# Interface mutations in a nanobody designed against acid sugar phosphatase

The target was acid sugar phosphatase from Bacillales.

Target sequence: MNMLAYKAICLDLDGTVYRGIEPIAEAVSFIAKAQAQGIDPFFITNNSSMTREQLQIKLASFGINADREKIMTSAVAAAKYCSEYYNGASVAIIGEKGLEEALTTEGVRVTKDNPDIVIMGIDRSVTYEKLTDACLHIRAGAHFIATNSDLVFPTERGLVPGNGSFVKLMESATGKTPIFVGKPEPHMLGFIQQDNGYKKEDMVMVGDNYNTDILAGIQFGIDTIHVASGVSSREEVLAKEVHPTYLYQTLADWNI

Starting nanobody, numbered sequentially along the chain: EVQLLESGGGEVQPGGSLRLSCAASGFTVSSTNVSWYRQAPGKQREWVSTIQKDGDTYYAESVKGRFTISRDNAKNTLYLQMSSLRAEDTAVYYCATVLEVERGDYPDEEVYWGQGTLVTVKP

Backbone model:
């Protein structure tokens, strides 16, 4: 039986809490048990297209009451990164409503005219002109930030380009590599720690994807829990040189 | 076209009861998760209750034991039975759902809201 030794339980969303619009029942039950014991989990995702309000509503449709402040997206992390390291800088974006709202909420000035920073998140309506404008800004000296490095995502038609594939296009066109803020980079976990004053030993990262969730926790230097409900199978994870701190089939295996 | 239409709001004394209705069209209430929200003057919108497609119900702690969510599948309508009403229950009440939609070649998710119905509990 594992004791609740953690004060900050960080849960990945897709593949850990839900799959699309279907909840993962064991995760929903775990979250309810944790909240009943006074542990309110954080929710962390590389998704930059949805707003925190949209994610709150989605989680509530599964019976999960999540405060906005408990939701960390790669879009929110990109906006926080700009405030932390480039205070007062102006930003041009490629991205959707999740990125737009995160920047507005953080008070970051968005402009198409001579920006200090280009932020790249997924934009399913991206055009040659949007890519051209971003390229020219980066070549003119704008800093290059990307929400996430995911190369593909699955659809009914197969694997299609993710944000990371468009970032590789931009890297080729500019010769510049962005700072990535999403998993496996530790920045989202870092902002959770910083905003709430946690010690690393009080934090744990829970996820289904070794290459994003588990590596983010390992890079940040916190405990990690793999659940076999999504992308990485248990067998794939056990074949890695660095293992998670714990491996469970589902969150039902974690007694709290 | 997805539409949600709330009704049944009004003015009530403390301790009173109201039943809110949310008539849905463009989707089937029994095949999705549907929720009630409320927004008090000057406050952020807050979750009240959810009924899932499998019939499981969930409630915010502030309304547990006083409010009951239900649905009538034949009428494609969601309900919120409110009892033991308090002044702090004064708000505009909304129903909402999250549906999977096609956006070009990719699945996406959209949040749909009703326009709301006002509940006023007198001080």

Every structure and binding outcome described here came from computational prediction, and none was measured.

## CDR3 and the contacts around target Lys58 and Ser61

Trial 1 put phenylalanine in place of Tyr106, a residue in the binder's CDR3 that rested against target Val160. The mutation was predicted to leave binding neither tighter nor looser, and the starting design remained the baseline. Phe106 kept the contact with Val160 and also touched target Arg124. The two side chains differ only by a hydroxyl group, which apparently contributed little here.

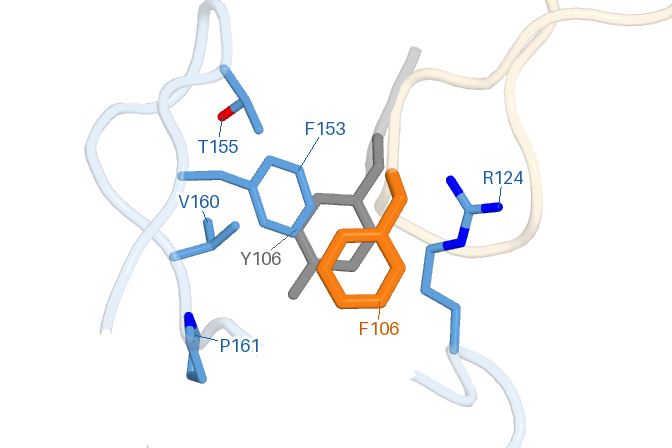
Phenylalanine (orange) in place of binder Tyr106 (gray), with target residues including Arg124, Phe153 and Val160 in blue. Here and below, any dashes link polar atoms that lie close in one sampled model; the text follows the consensus of the predictions, so the two can differ.

Trial 2 combined leucine in place of Asn33 in CDR1 with aspartate in place of Glu110 in CDR3. Asn33 had lain against target Ser61 and hydrogen-bonded to its backbone, while Glu110 had formed a salt bridge with target Lys97. The predicted outcome was a steep decline in binding, and neither mutation was kept. The variant could not be placed reliably on the target, so its contacts were unknown. Leucine has no side-chain group for hydrogen bonding, and aspartate has a shorter reach than glutamate, so either could have contributed.

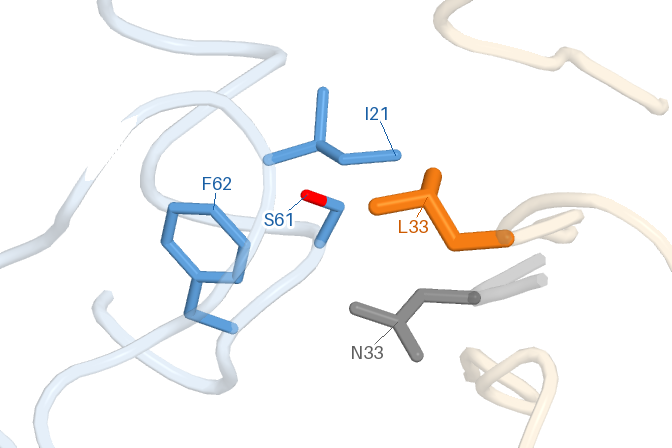
Leucine in place of binder Asn33, with target Ile21, Ser61 and Phe62.

Trial 3 introduced glycine in place of Tyr58 in CDR2 and arginine in place of Glu109 in CDR3. Tyr58 had covered target Gly63, and Glu109 had touched target Ile21 and Lys58, forming a salt bridge with the lysine. After these mutations, the binder was expected to bind far more loosely, and the baseline stood. No dependable model of the complex emerged. Glycine removed an aromatic surface and arginine reversed a charge that had complemented Lys58, but the two effects could not be separated.

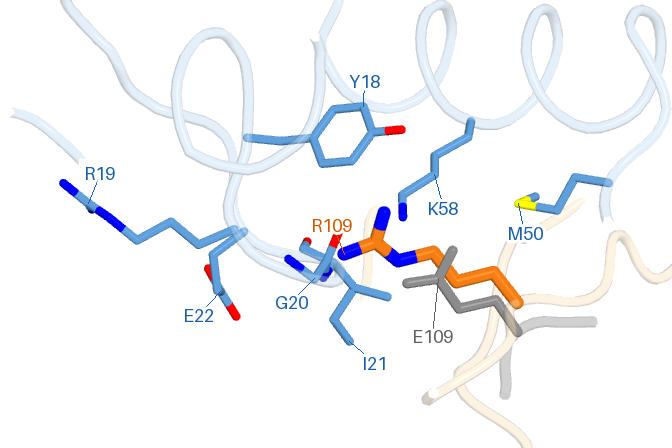
Arginine in place of binder Glu109, superimposed on the earlier design's pose, with target residues including Ile21, Glu22 and Lys58.

## CDR3 packing and the salt bridges to target Glu22 and Lys58

Trial 4 put isoleucine in place of Val111, a CDR3 residue that sat against Gln54 and Ile57 on a target helix. When this mutation was modeled, the complex was strongly stabilized, and the variant became the baseline. Ile111 touched the same two residues, and its extra carbon may have filled the space against the helix more completely. Elsewhere, binder Asp105 gained a backbone hydrogen bond to target Arg157, while binder Val98 and Tyr106 lost touch with target Ile57 and Val160, respectively. These shifts suggested that CDR3 had resettled, although they did not fully explain so large a gain.

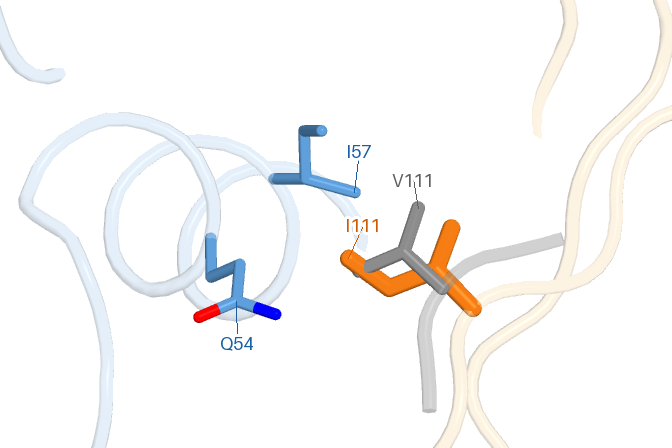
Isoleucine in place of binder Val111, with target Gln54 and Ile57.

Trial 5 paired phenylalanine in place of Tyr106 with leucine in place of Ile111. In the new baseline, Tyr106 leaned on target Arg124, and Ile111 on target Gln54 and Ile57. Predicted binding was greatly diminished in this mutant, which was discarded. Its position on the target was too uncertain for contacts to be assigned. Because Phe106 had been neutral in the starting design, suspicion fell on leucine, which lacks the β-branch shared by valine and isoleucine. Leucine was not tested alone, however, so a need for that shape remained an inference.

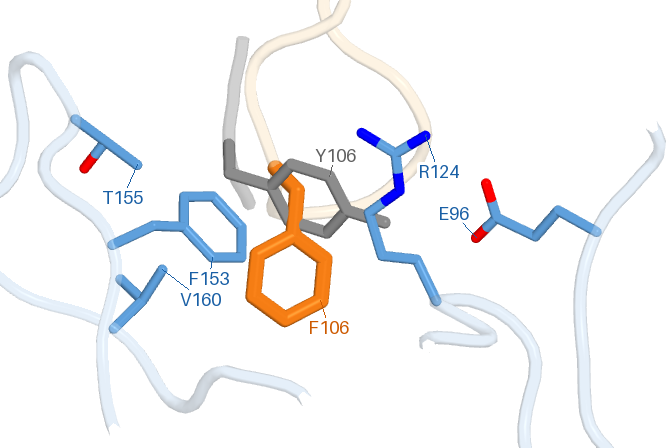
Phenylalanine in place of binder Tyr106, with target residues including Glu96, Arg124 and Phe153.

Trial 6 combined alanine in place of Lys53 in CDR2 with arginine in place of Glu109. Lys53 had formed a salt bridge with target Glu22, and Glu109 had formed another with target Lys58 while touching target Ile21. The pair was predicted to be strongly affinity-reducing and was not carried forward. The modeling gave no trustworthy arrangement of the two proteins, plausibly because two complementary charge pairs had been removed at once. Both variants containing Arg109 had now fared badly, which was consistent with repulsion from Lys58, but each also carried a second mutation.

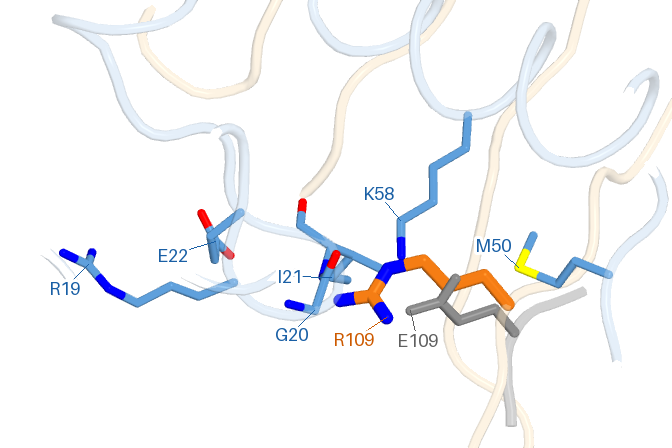
Arginine in place of binder Glu109, overlaid on the earlier design's pose, with target residues including Arg19, Ile21 and Lys58.

Trial 7 put tryptophan in place of Tyr106, whose side chain lay against target Arg124. By prediction, this made the binder about as tight as the baseline, so tyrosine was retained. Trp106 still touched Arg124 and also reached target Phe153, while the backbone hydrogen bond from binder Asp105 to target Arg157 disappeared. The gain and the loss may have offset each other. Taken with the first trial, the result suggested that this position accepted different aromatic rings with little preference.

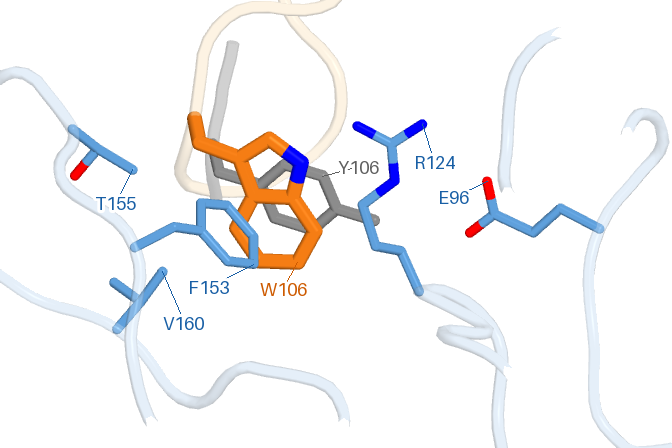
Tryptophan in place of binder Tyr106, with target residues including Arg124, Phe153 and Val160.

## CDR2 and the middle of CDR3

Trial 8 introduced serine in place of Asp56 in CDR2 and asparagine in place of Asp105 in CDR3. Asp56 had no consistent partner on the target, whereas Asp105 lay against target Arg157 and made a backbone hydrogen bond to it. The computed outcome was an improvement in binding, and both mutations joined Ile111 in the baseline. Asn105 kept both interactions and Ser56 made no lasting contact, so the contacts did not explain the gain. Removing two negative charges might have eased longer-range repulsion from acidic target residues, but neither mutation could be credited individually.

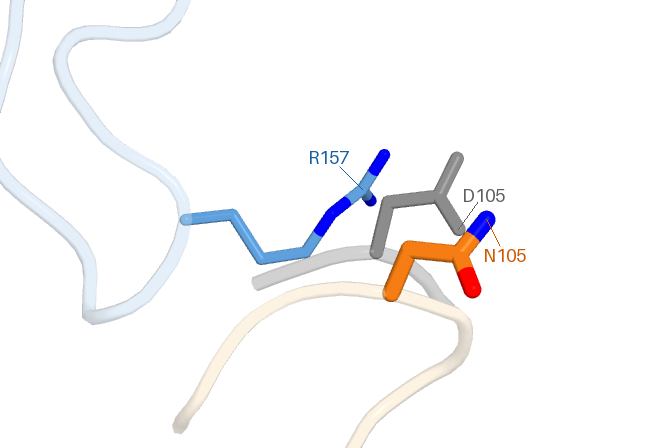
Asparagine in place of binder Asp105, with target Arg157.

Trial 9 put lysine in place of Arg103, a CDR3 residue with no persistent contact across the interface. After the mutation, the binder was expected to bind much as before, and the baseline was unchanged. Lys103 likewise found no regular partner, and binder Asn105 ceased to pack against target Arg157. Conserving the charge at a position that did not engage the target probably left little to disturb.

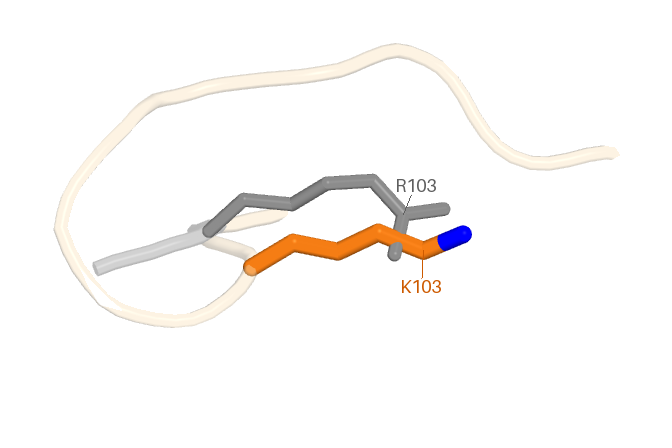
Lysine in place of binder Arg103, with no target residue near enough to be drawn.

Trial 10 put leucine in place of Gln52 in CDR2. The glutamine had rested on target Phe62 and hydrogen-bonded to its backbone. In the model, the mutation stabilized the complex, and it was added to the baseline. Leu52 stayed against Phe62 without the hydrogen bond, and binder Asn33 lost its packing against target Ser61 while still bonding to that residue's backbone. A nonpolar side chain probably suited the neighborhood of the phenylalanine better, since a partly buried amide can cost more in lost hydration than its hydrogen bond returns.

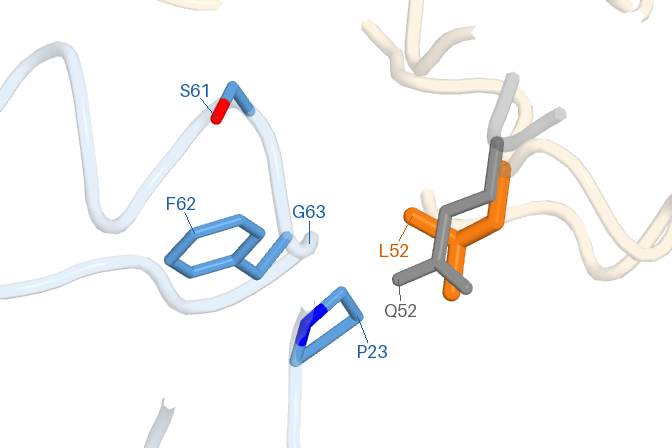
Leucine in place of binder Gln52, with target Pro23, Ser61, Phe62 and Gly63.

Trial 11 combined glutamate in place of Asn105 with aspartate in place of Tyr106. Asn105 had made a backbone hydrogen bond to target Arg157, and Tyr106 had lain against target Arg124. The mutant showed diminished binding in the prediction and was set aside. Both new side chains formed salt bridges with Arg157, but the two earlier interactions were lost, and binder Arg103 came close to the similarly charged target Arg124. Salt bridges exposed to water are often worth little, and these may not have repaid the lost contacts and added repulsion.

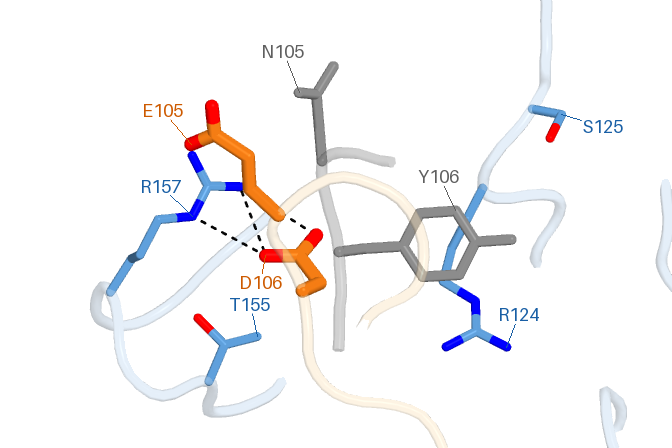
Glutamate in place of binder Asn105 and aspartate in place of binder Tyr106, with target Arg124, Ser125, Thr155 and Arg157.

## CDR1 and the CDR3 proline

Trial 12 put tyrosine in place of Asn33, the CDR1 residue hydrogen-bonded to the backbone of target Ser61. The prediction classed this mutation as sharply affinity-reducing, and asparagine was kept. No well-defined complex was obtained from which to read new contacts. The large ring probably could not fit where the compact amide had sat or reproduce its hydrogen bond. Loss of that bond would also fit the result with leucine in trial 2, although only this trial isolated the position.

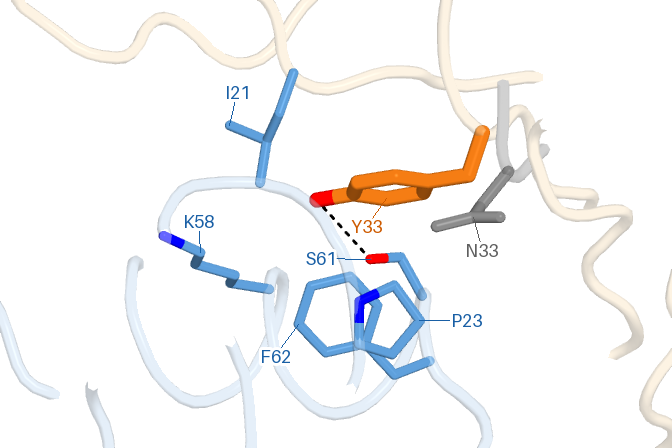
Tyrosine in place of binder Asn33, with target residues including Lys58, Ser61 and Phe62.

Trial 13 put glutamate in place of Pro107 in CDR3. The proline had touched target Thr155 and made a hydrogen bond through its own backbone to target Arg124. The mutation was computed to leave binding roughly level with the baseline and was not adopted. Glu107 preserved the backbone bond but lay against target Glu156 instead of Thr155, bringing two negative charges together. The surviving bond, which did not require a particular side chain, may explain the tolerance.

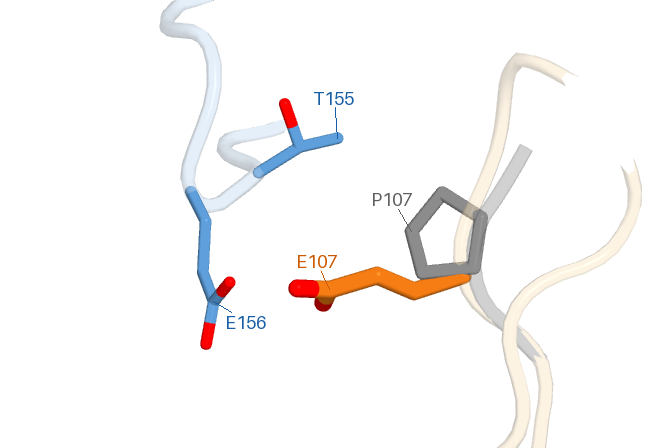
Glutamate in place of binder Pro107, with target Thr155 and Glu156.

Trial 14 put alanine in place of Thr28, a CDR1 residue that did not regularly touch the target. The predicted outcome was no appreciable change in binding, and threonine stayed. Ala28 was equally uninvolved, although binder Asn33 regained its packing against target Ser61. The position probably lay too far from the interface for this small change to matter.

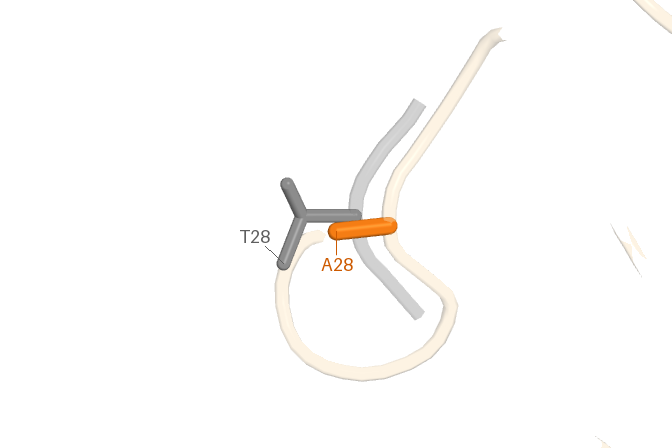
Alanine in place of binder Thr28, with no target residue within drawing range.

## The interface as a whole

The best design was the baseline established in trial 10. It carried leucine in place of Gln52, serine in place of Asp56, asparagine in place of Asp105 and isoleucine in place of Val111. Its interface was modeled with confidence, and it was predicted to bind far better than the starting nanobody.

Final sequence: EVQLLESGGGEVQPGGSLRLSCAASGFTVSSTNVSWYRQAPGKQREWVSTILKDGSTYYAESVKGRFTISRDNAKNTLYLQMSSLRAEDTAVYYCATVLEVERGNYPDEEIYWGQGTLVTVKP

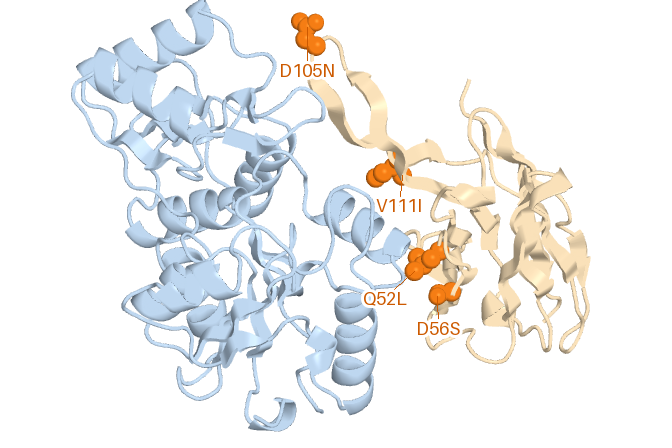
The whole final complex, with the target in pale blue, the binder in pale orange and the side chains that differ from the start as orange spheres.

Against this target, the predictions favored well-fitted nonpolar side chains at two binder positions: isoleucine at 111, against target Gln54 and Ile57, and leucine at 52, against target Phe62. They also favored a compact hydrogen-bonding asparagine at 33, facing the backbone of target Ser61, and the joint replacement of the aspartates at 56 and 105 by neutral polar residues. Position 106, beside target Arg124, accepted all three aromatic side chains tried.

Evidence from paired mutations supported keeping binder Lys53 and Glu109 opposite target Glu22 and Lys58, and binder Tyr58 over target Gly63. Binder Trp47, Thr50, Glu100, Asp108 and Trp113 also contacted the target but were never varied, while the substitutions at 28, 103 and 107 made little difference. The predictions argued most directly against a bulky ring at 33 and, less conclusively, against leucine at 111, a positive charge at 109, and an acidic pair at 105 and 106, even though that pair added salt bridges.